# Tuning an antibody against YaaA

The target is YaaA, a small S4 domain-containing protein from the Terrabacteria group of bacteria. Its binding site spans two helices, the loop between them and an acidic turn between two strands.

Target sequence: MKITTPYITLQQLLKLEGIVSSGGIVKAFLLEEKVYVNQERETRRGRKLYPGDHVTYDEYDLWIEAEEQHES

Starting antibody Fv: VH: QVQLQESGPGLVKPSETLSVTCTVSGGSKITRFRGYGWIRQPPGKGLEWIGSIIGLEITYYNPSLKSRVTISVDTSKNQFSLKLSSVTAADTAVYYCARLRFAFLDPGSSPVGYYFEHWGQGTLVTVSS VL: DIQMTQSPSTLSASVGDSVTITCRASQSISSLLAWYQQKPGKAPKLLIYKASTLRSGVPSRFSGSGSGTEFTLTISSLQPDDFATYYCQQAYSNVATFGQGTKLEIK

Predicted complex (target, then binder):
């Protein structure tokens, strides 16, 4: 997952990857499903994810990367 | 790894109801956090979306089939089912079940649509007199 | 309904060729387009979503591009395993629609 901001939240990642149907269910999802950030279970939807962070859930194995900006 | 498997009648008589069941397995369960769908393909022809169920309750159906289609879920059996009433020869097809990946315009919005990420192997249902 | 039109309907090519398949939408769908590969007797496989994002495990010789109403799937350096039928699908609405398919045949 490439990002142009300093970070994204775990909720934003789950929506952007299409893993959940809406933001409204993410809190319940994280409590009932096993999502890991850097191999530790994470239940906070507001967890900040920086370049180099690793998120795993089910078949998803996602690395956060900084997108290189092309200057004109 | 999620696995989906269709189970259907093989043969259905015209005017009757076609019923296909999808069993979810491979360590995955049917949950309110996901979406599930049905797609069919007549022999030698293209893909046609039939309908989807989101969060175990919200259903969307192909407008051309909407009056004849019902999707239901049985979480205790880890299954979801398709019923298509009043069938004709035009309903002869391979029926696929799928689990969805949601599509967003941006992370702050509600989902607008979906992709079909995981598919069953398909089951042929023939409508014949 | 958002209609999806693929071209060509059939494409003949040789191993090692590069090919492009086009999909057009009847209205703007932003970048919310998928490409599927289907081999005879098998279920479709999702290759690309969001117009250009490869699904995990899909070879890098597959690439997608486009936004709005016009989209392309490019397969560089065709392998024997790539001869199949390809479908596009819009994900811009809750009423999913597919293109009619493009059959990629060995020359």
């Amino acid at each position: 997952m490439k990002i142009t901001t300093p970070y994204i939240t775990l909720q934003q990642l789950l929506k952007l990857e299409g893993i959940v149907s809406s933001g409204g269910i993410v809190k319940a999802f994280l409590l009932e499903e096993k999502v890991y950030v850097n191999q530790e279970r994470e239940t906070r939807r507001g967890r900040k994810l920086y370049p180099g962070d690793h998120v795993t859930y089910d078949e998803y194995d996602l690395w956060i990367e900084a997108e290189e900006q092309h200057e004109s | 790894q999620v696995q989906l498997q269709e189970s259907g009648p093989g043969l259905v008589k015209p005017s009757e109801t076609l019923s296909v069941t999808c069993t979810v397995s491979g360590g995955s369960k049917i949950t309110r956090f996901r979406g599930y769908g049905w797609i069919r393909q007549p022999p030698g022809k293209g893909l046609e979306w039939i309908g989807s169920i989101i969060g175990l309750e919200i259903t969307y159906y192909n407008p051309s089939l909407k009056s004849r289609v019902t999707i239901s879920v049985d979480t205790s059996k880890n299954q979801f089912s398709l019923k298509l009433s009043s069938v004709t020869a035009a309903d002869t097809a391979v029926y696929y079940c799928a689990r969805l990946r949601f599509a967003f315009l941006d992370p702050g919005s509600s989902p607008v649509g979906y992709y079909f990420e995981h598919w069953g192997q398909g089951t042929l249902v023939t409508v014949s007199s | 309904d958002i209609q999806m039109t693929q071209s060509p309907s059939t494409l003949s090519a040789s191993v090692g060729d590069s090919v492009t398949i086009t999909c057009r939408a009847s209205q703007s769908i932003s970048s919310l387009l998928a490409w599927y590969q289907q081999k005879p007797g098998k279920a479709p496989k999702l290759l690309i979503y969001k117009a250009s994002t490869l699904r995990s495990g899909v070879p890098s010789r597959f690439s997608g591009s486009g936004s709005g109403t016009e989209f392309t799937l490019t397969i560089s350096s065709l392998q024997p395993d790539d001869f199949a039928t390809y479908y596009c699908q819009q994900a811009y609405s809750n009423v999913a629609t597919f293109g009619q398919g493009t059959k990629l045949e060995i020359k």

Every structure and binding outcome here is computed rather than measured. Numbering runs sequentially along each chain. Antibody residues are marked heavy or light, and all others belong to the target. Each design is compared with the parent sequence, the best so far.

## Heavy F33L and F102L

Heavy Phe33, in CDR-H1, rests against Ile25, Ala28, Phe29 and Glu32. Heavy Phe102, in CDR-H3, lies on Gly18, Val20 and Ser21, making a backbone hydrogen bond with Gly18. Is swapping both for leucine likely to harm binding?

Yes, it is likely harmful, and no reliable pose emerges. Leucine may cover these surfaces less well than a flat ring, though either swap could be responsible.

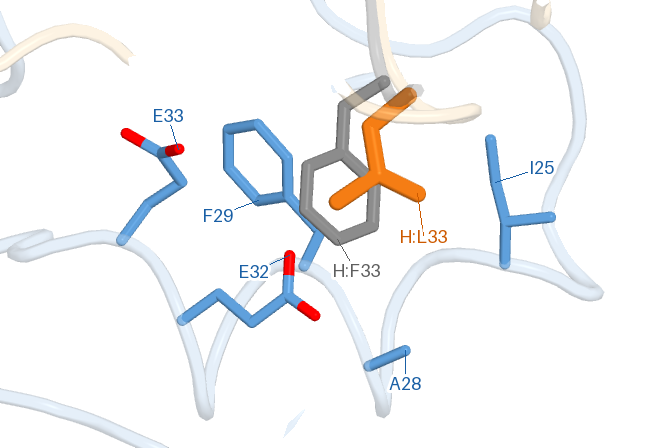
Heavy F33L near Ile25, Ala28 and Phe29, with the old side chain gray, the new one orange and target residues blue. These views use one predicted model apiece and draw its polar contacts as dashes; a bond that most other predictions lack is treated as absent in the text.

## Heavy F33E and F104N

Heavy Phe33 covers the helix around Phe29, while heavy Phe104 leans on Lys15. Does a design with glutamate and asparagine in their places lose affinity?

Yes, predicted affinity falls, and the placement becomes uncertain. Glutamate plausibly suits neither the greasy patch nor nearby Glu32, but asparagine may contribute too.

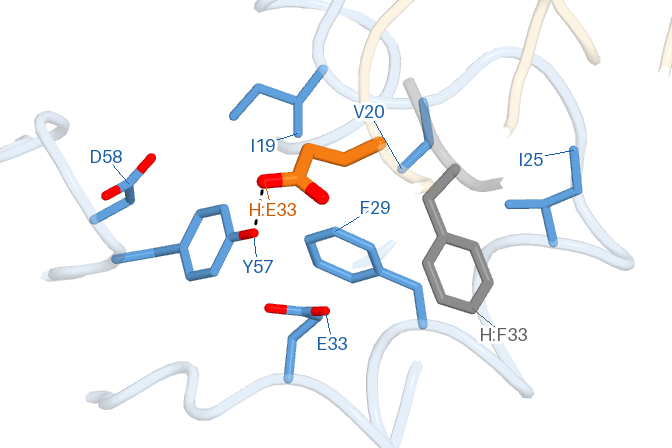
Heavy F33E with Ile25, Phe29 and Glu33.

## Heavy R34V

Heavy Arg34, in CDR-H1, only grazes Ile19 and the stretch from Tyr57 to Tyr60. Is there any benefit from valine?

No benefit and no harm are predicted. Valine makes no lasting contact, and heavy Pro107 now reaches Gln12. The arginine apparently contributes little in this pose. The parent sequence stays.

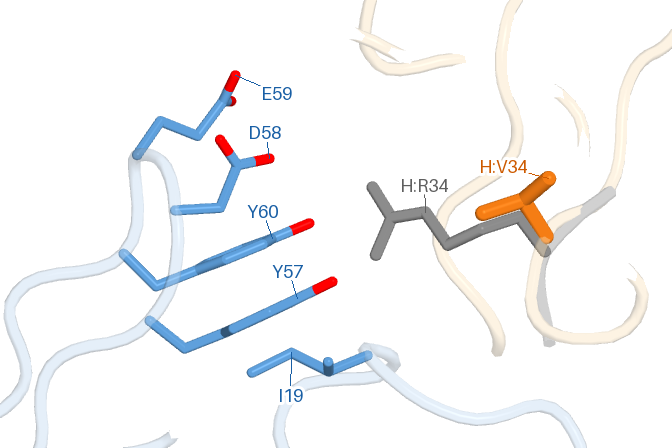
Heavy R34V beside Ile19, Tyr57, Asp58 and Tyr60.

## Heavy F102R

Heavy Phe102 covers the loop from Gly18 to Ser21. Is it true that with arginine here, the antibody no longer binds as well?

True, it is predicted to bind less well, with no dependable pose. A long, charged side chain probably fits poorly on this uncharged stretch.

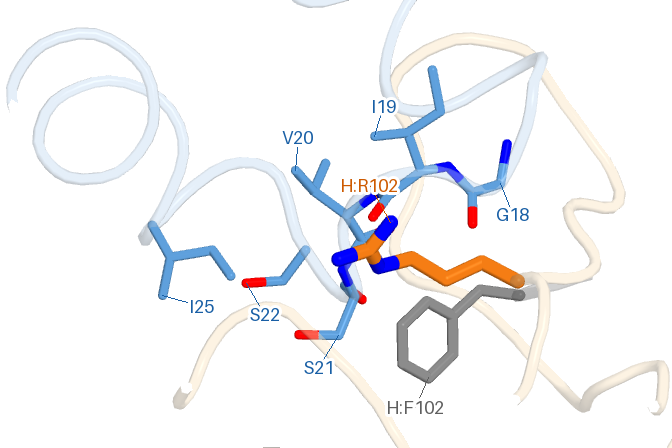
Heavy F102R, laid onto the earlier design's pose, near Gly18, Val20 and Ser21.

## Heavy F33L

Heavy Phe33 sits against Ile25, Ala28, Phe29 and Glu32. Would leucine here, on its own, strengthen the grip?

No, the predicted grip weakens and the pose is again unresolved. This swap is enough by itself to do harm, suggesting that the patch needs a ring's breadth as well as its hydrophobicity.

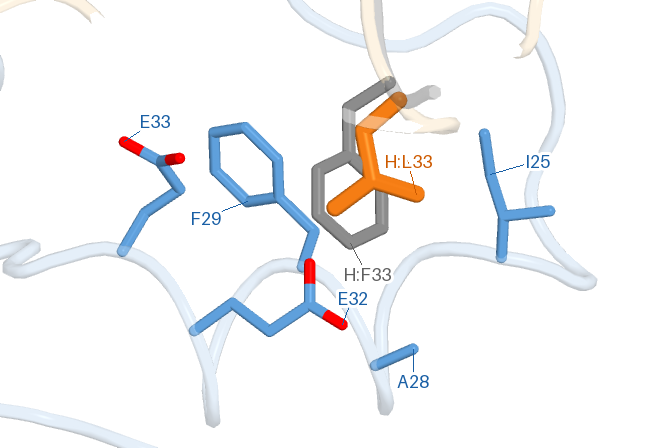
Heavy F33L against Ile25, Ala28, Phe29 and Glu32.

## Heavy F102G

Glycine removes the ring that heavy Phe102 lays across Gly18, Val20 and Ser21. Would you agree that this makes a better binder?

The prediction disagrees: it is about equal, so the parent sequence stays. The pose shifts, leaving the glycine brushing Glu59 and Tyr60. Heavy Arg101 loses Glu17 and Gly18, but heavy Thr31 hydrogen-bonds to Glu33, heavy Arg34 bonds to Tyr57, and heavy Ala103 meets Phe29. These gains may offset the losses.

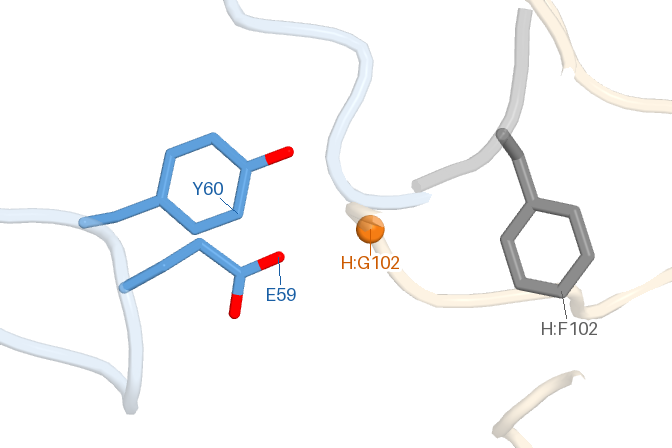
Heavy F102G near Glu59 and Tyr60, with the old binder laid onto the new pose.

## Heavy R32P and F102N

Heavy Arg32, in CDR-H1, forms a salt bridge with Glu32, and heavy Phe102 covers the Gly18 loop. Are proline and asparagine, respectively, likely to be harmful?

Yes, likely harmful, with no convincing pose. Proline cannot pair with an acid and asparagine offers little nonpolar surface, so either could be the cause.

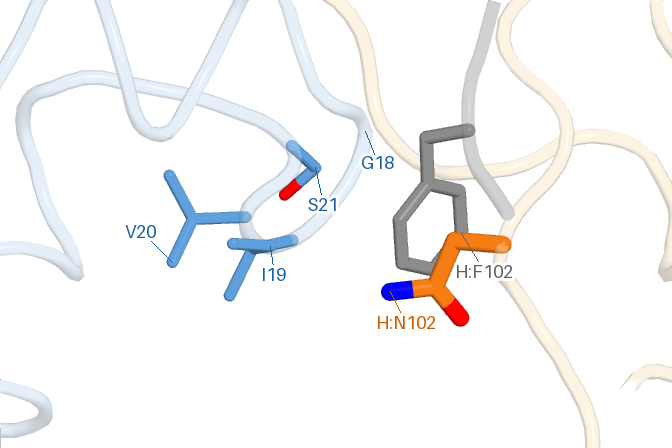
Heavy F102N beside Gly18, Val20 and Ser21.

## Heavy R32D

Aspartate reverses the charge with which heavy Arg32 pairs with Glu32. Does this design lose affinity?

Yes, computed affinity drops, and the antibody finds no clear position. Repulsion probably replaces attraction.

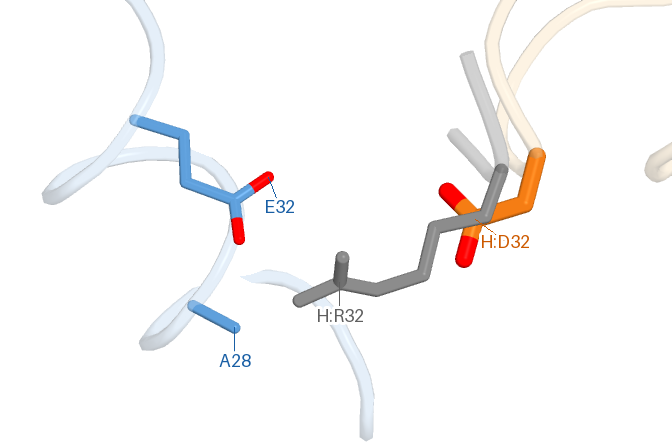
Heavy R32D near Ala28 and Glu32.

## Heavy P107N

Heavy Pro107, in CDR-H3, touches Leu16 and hydrogen-bonds to Lys15 through its backbone. Is there any benefit from asparagine?

Yes, a large predicted benefit, and this becomes the parent sequence. Asparagine itself holds no steady contact. Instead, heavy Gly108 bonds to Lys15 through its backbone, heavy Ser109 pairs backbones with Gly23, and heavy Phe104 reaches Ser22. Removing proline's rigid ring may let the loop settle more favorably.

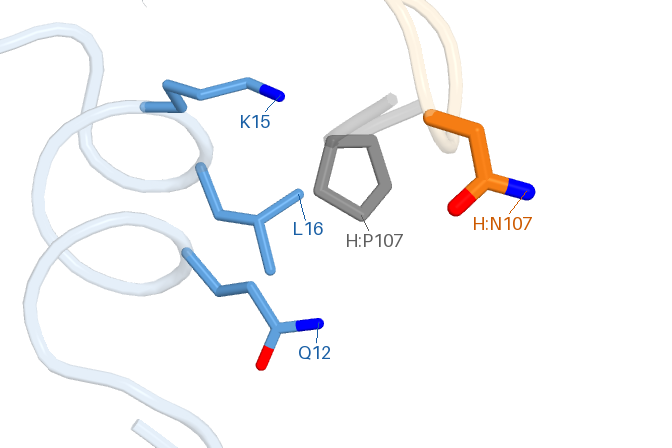
Heavy P107N with Gln12, Lys15 and Leu16.

## Heavy F102Y

Tyrosine adds a hydroxyl to heavy Phe102, which rests on Gly18, Val20 and Ser21. Is it true that the antibody no longer binds as well?

True, it is predicted to bind far less well. Tyrosine keeps the same partners and backbone hydrogen bond, so the contacts do not explain the drop. The hydroxyl may be crowded or poorly solvated.

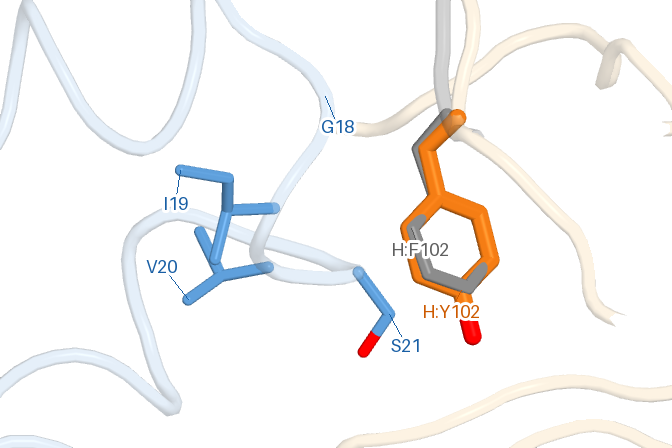
Heavy F102Y over Gly18, Val20 and Ser21.

## Heavy R32N and R99K

Heavy Arg32 pairs with Glu32, and heavy Arg99, in CDR-H3, with Asp58 and Glu59. Would asparagine and lysine, respectively, strengthen the grip?

No, the modelled grip weakens greatly. Asparagine makes a backbone-mediated bond to Ser21, while lysine scarcely reaches Asp58. Heavy Phe33 leaves Ala28 and Glu32 and bonds to Ser21's backbone, and heavy Arg34 trades a salt bridge with Asp58 for one with Glu33. The lost charge pairs probably matter, though the two swaps cannot be separated.

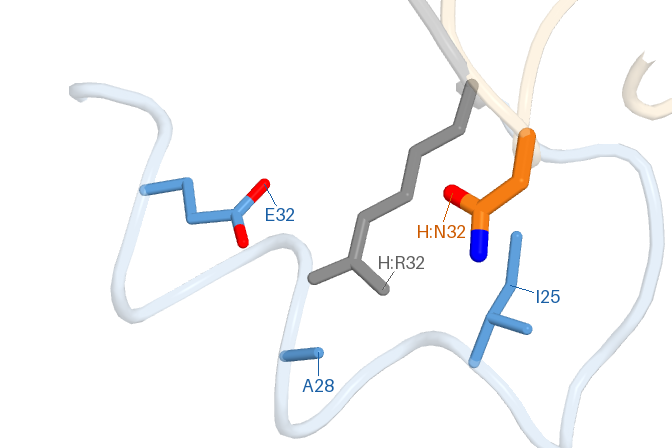
Heavy R32N near Ile25, Ala28 and Glu32.

## Heavy F104T and S109Y

Heavy Phe104 touches Lys15 and Ser22, and heavy Ser109 pairs backbones with Gly23. Would you agree that threonine and tyrosine, respectively, make a better binder?

The prediction disagrees: it is about equal, and the parent sequence stays. Threonine keeps Lys15 and hydrogen-bonds to its backbone, tyrosine has no stable partner, and heavy Pro111 leaves Ser22. The new bond may balance the losses.

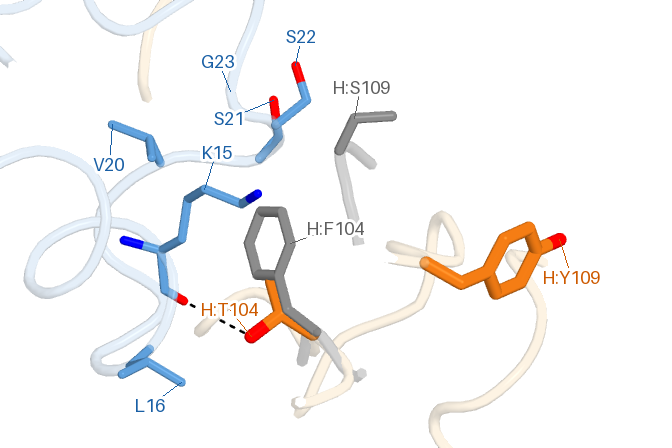
Heavy F104T and S109Y around Lys15, Ser22 and Gly23.

## Heavy R34W and R99H

In the parent sequence, heavy Arg34 forms a salt bridge with Asp58, and heavy Arg99 with Asp58 and Glu59. Are tryptophan and histidine, respectively, likely to be harmful?

Yes, likely very harmful. Tryptophan settles against Phe29 and Tyr57, but histidine holds nothing steadily. Light Arg55 picks up Glu59, while CDR-H3 loses contacts with Ser22 and Gly23. Aromatic packing seems a poor exchange for two arginines at the acidic turn.

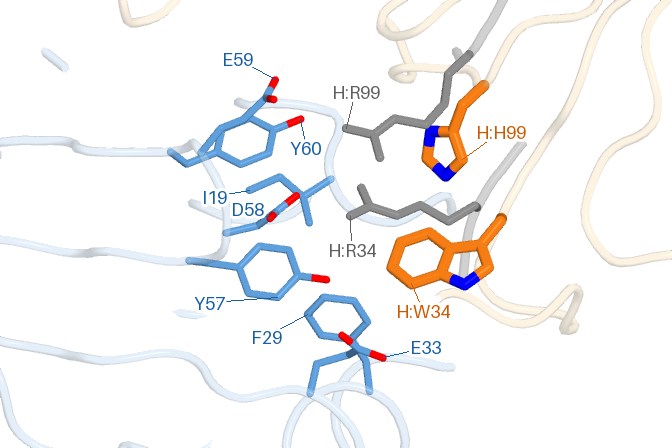
Heavy R34W and R99H among Phe29, Tyr57, Asp58 and Glu59.

## Heavy D106S and light Y49M

Heavy Asp106, in CDR-H3, just brushes Leu16, and light Tyr49, in the framework, hydrogen-bonds to Glu17. Does a design with serine and methionine in their places lose affinity?

No, it gains predicted affinity and becomes the parent sequence. Neither new residue keeps a steady contact, so the contacts leave the gain unexplained. Shedding a negative charge might help against an acidic site, but neither swap is tested alone.

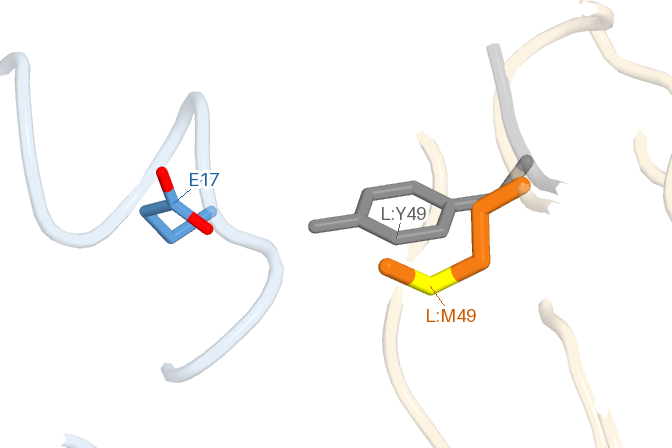
Light Y49M near Glu17.

## Heavy R101L and S109G

Heavy Arg101, in CDR-H3, holds Glu17 by a salt bridge and a bond to its backbone, and lies against Gly18 and Tyr60. Heavy Ser109 pairs with Gly23. Is there any benefit from leucine and glycine, respectively?

None. They are a large predicted liability. Leucine retains only Gly18, and glycine skims Lys15. Heavy Arg34 switches its hydrogen bond from Tyr57 to Tyr60, which heavy Arg99 also engages. Releasing Glu17 is a plausible cause, though glycine may share the blame.

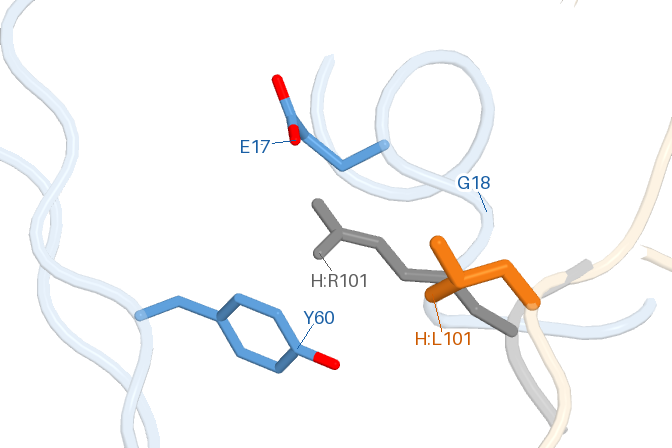
Heavy R101L with Glu17, Gly18 and Tyr60.

## Heavy F104M and P111N

In CDR-H3, heavy Phe104 rests on Lys15 and Ser22, and heavy Pro111 on Ser21. Is it true that with methionine and asparagine, respectively, the antibody no longer binds as well?

False, it is predicted to bind better, and both swaps are kept. Methionine lies against Lys15 and Ser21, while asparagine has no consistent partner. A pliable side chain, a freer backbone or both may improve the fit.

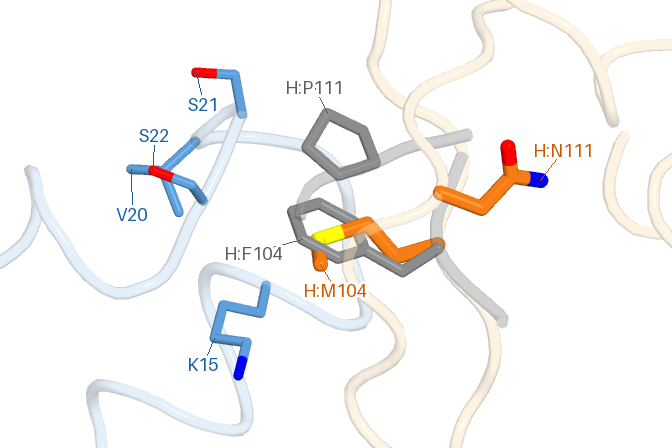
Heavy F104M and P111N near Lys15, Ser21 and Ser22.

## The resulting antibody

The best design carries heavy F104M, D106S, P107N and P111N with light Y49M. It is predicted to bind far better than the start, with a confidently modelled interface.

Its sequence: VH: QVQLQESGPGLVKPSETLSVTCTVSGGSKITRFRGYGWIRQPPGKGLEWIGSIIGLEITYYNPSLKSRVTISVDTSKNQFSLKLSSVTAADTAVYYCARLRFAMLSNGSSNVGYYFEHWGQGTLVTVSS VL: DIQMTQSPSTLSASVGDSVTITCRASQSISSLLAWYQQKPGKAPKLLIMKASTLRSGVPSRFSGSGSGTEFTLTISSLQPDDFATYYCQQAYSNVATFGQGTKLEIK

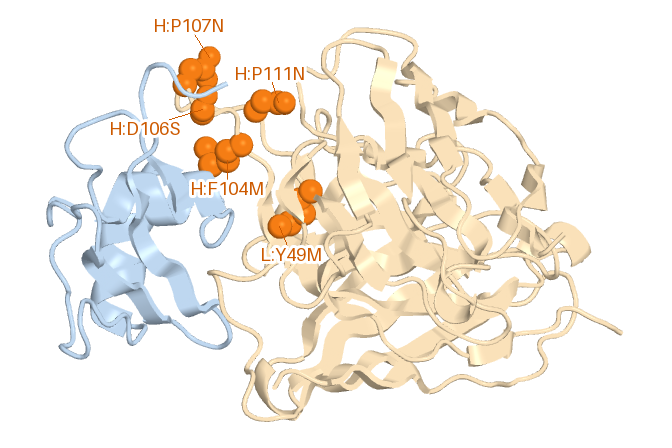
The final complex, with the target pale blue, the binder pale orange and changed side chains as orange spheres.

## What YaaA wants from a binder

The predictions favor arginines facing the target's acids: heavy Arg32 at Glu32, heavy Arg99 at Asp58 and Glu59, and heavy Arg101 at Glu17. Heavy Arg34 also pairs with Asp58, though it is dispensable in the starting pose. Heavy Glu117 and His118 hydrogen-bond to Tyr60 and Glu59, and light Lys50 to Leu16's backbone, but these go untested.

They also favor phenylalanine at heavy 33, against Ala28 and Phe29, and at heavy 102, over the Gly18 loop. Heavy 104, beside Lys15, is more tolerant, accepting methionine or threonine alongside other swaps. Asparagine in place of proline helps at heavy 107, and possibly at heavy 111, perhaps by relaxing CDR-H3.

The predictions argue against aspartate at heavy 32, leucine at heavy 33, and arginine or tyrosine at heavy 102, where glycine only breaks even in a shifted pose.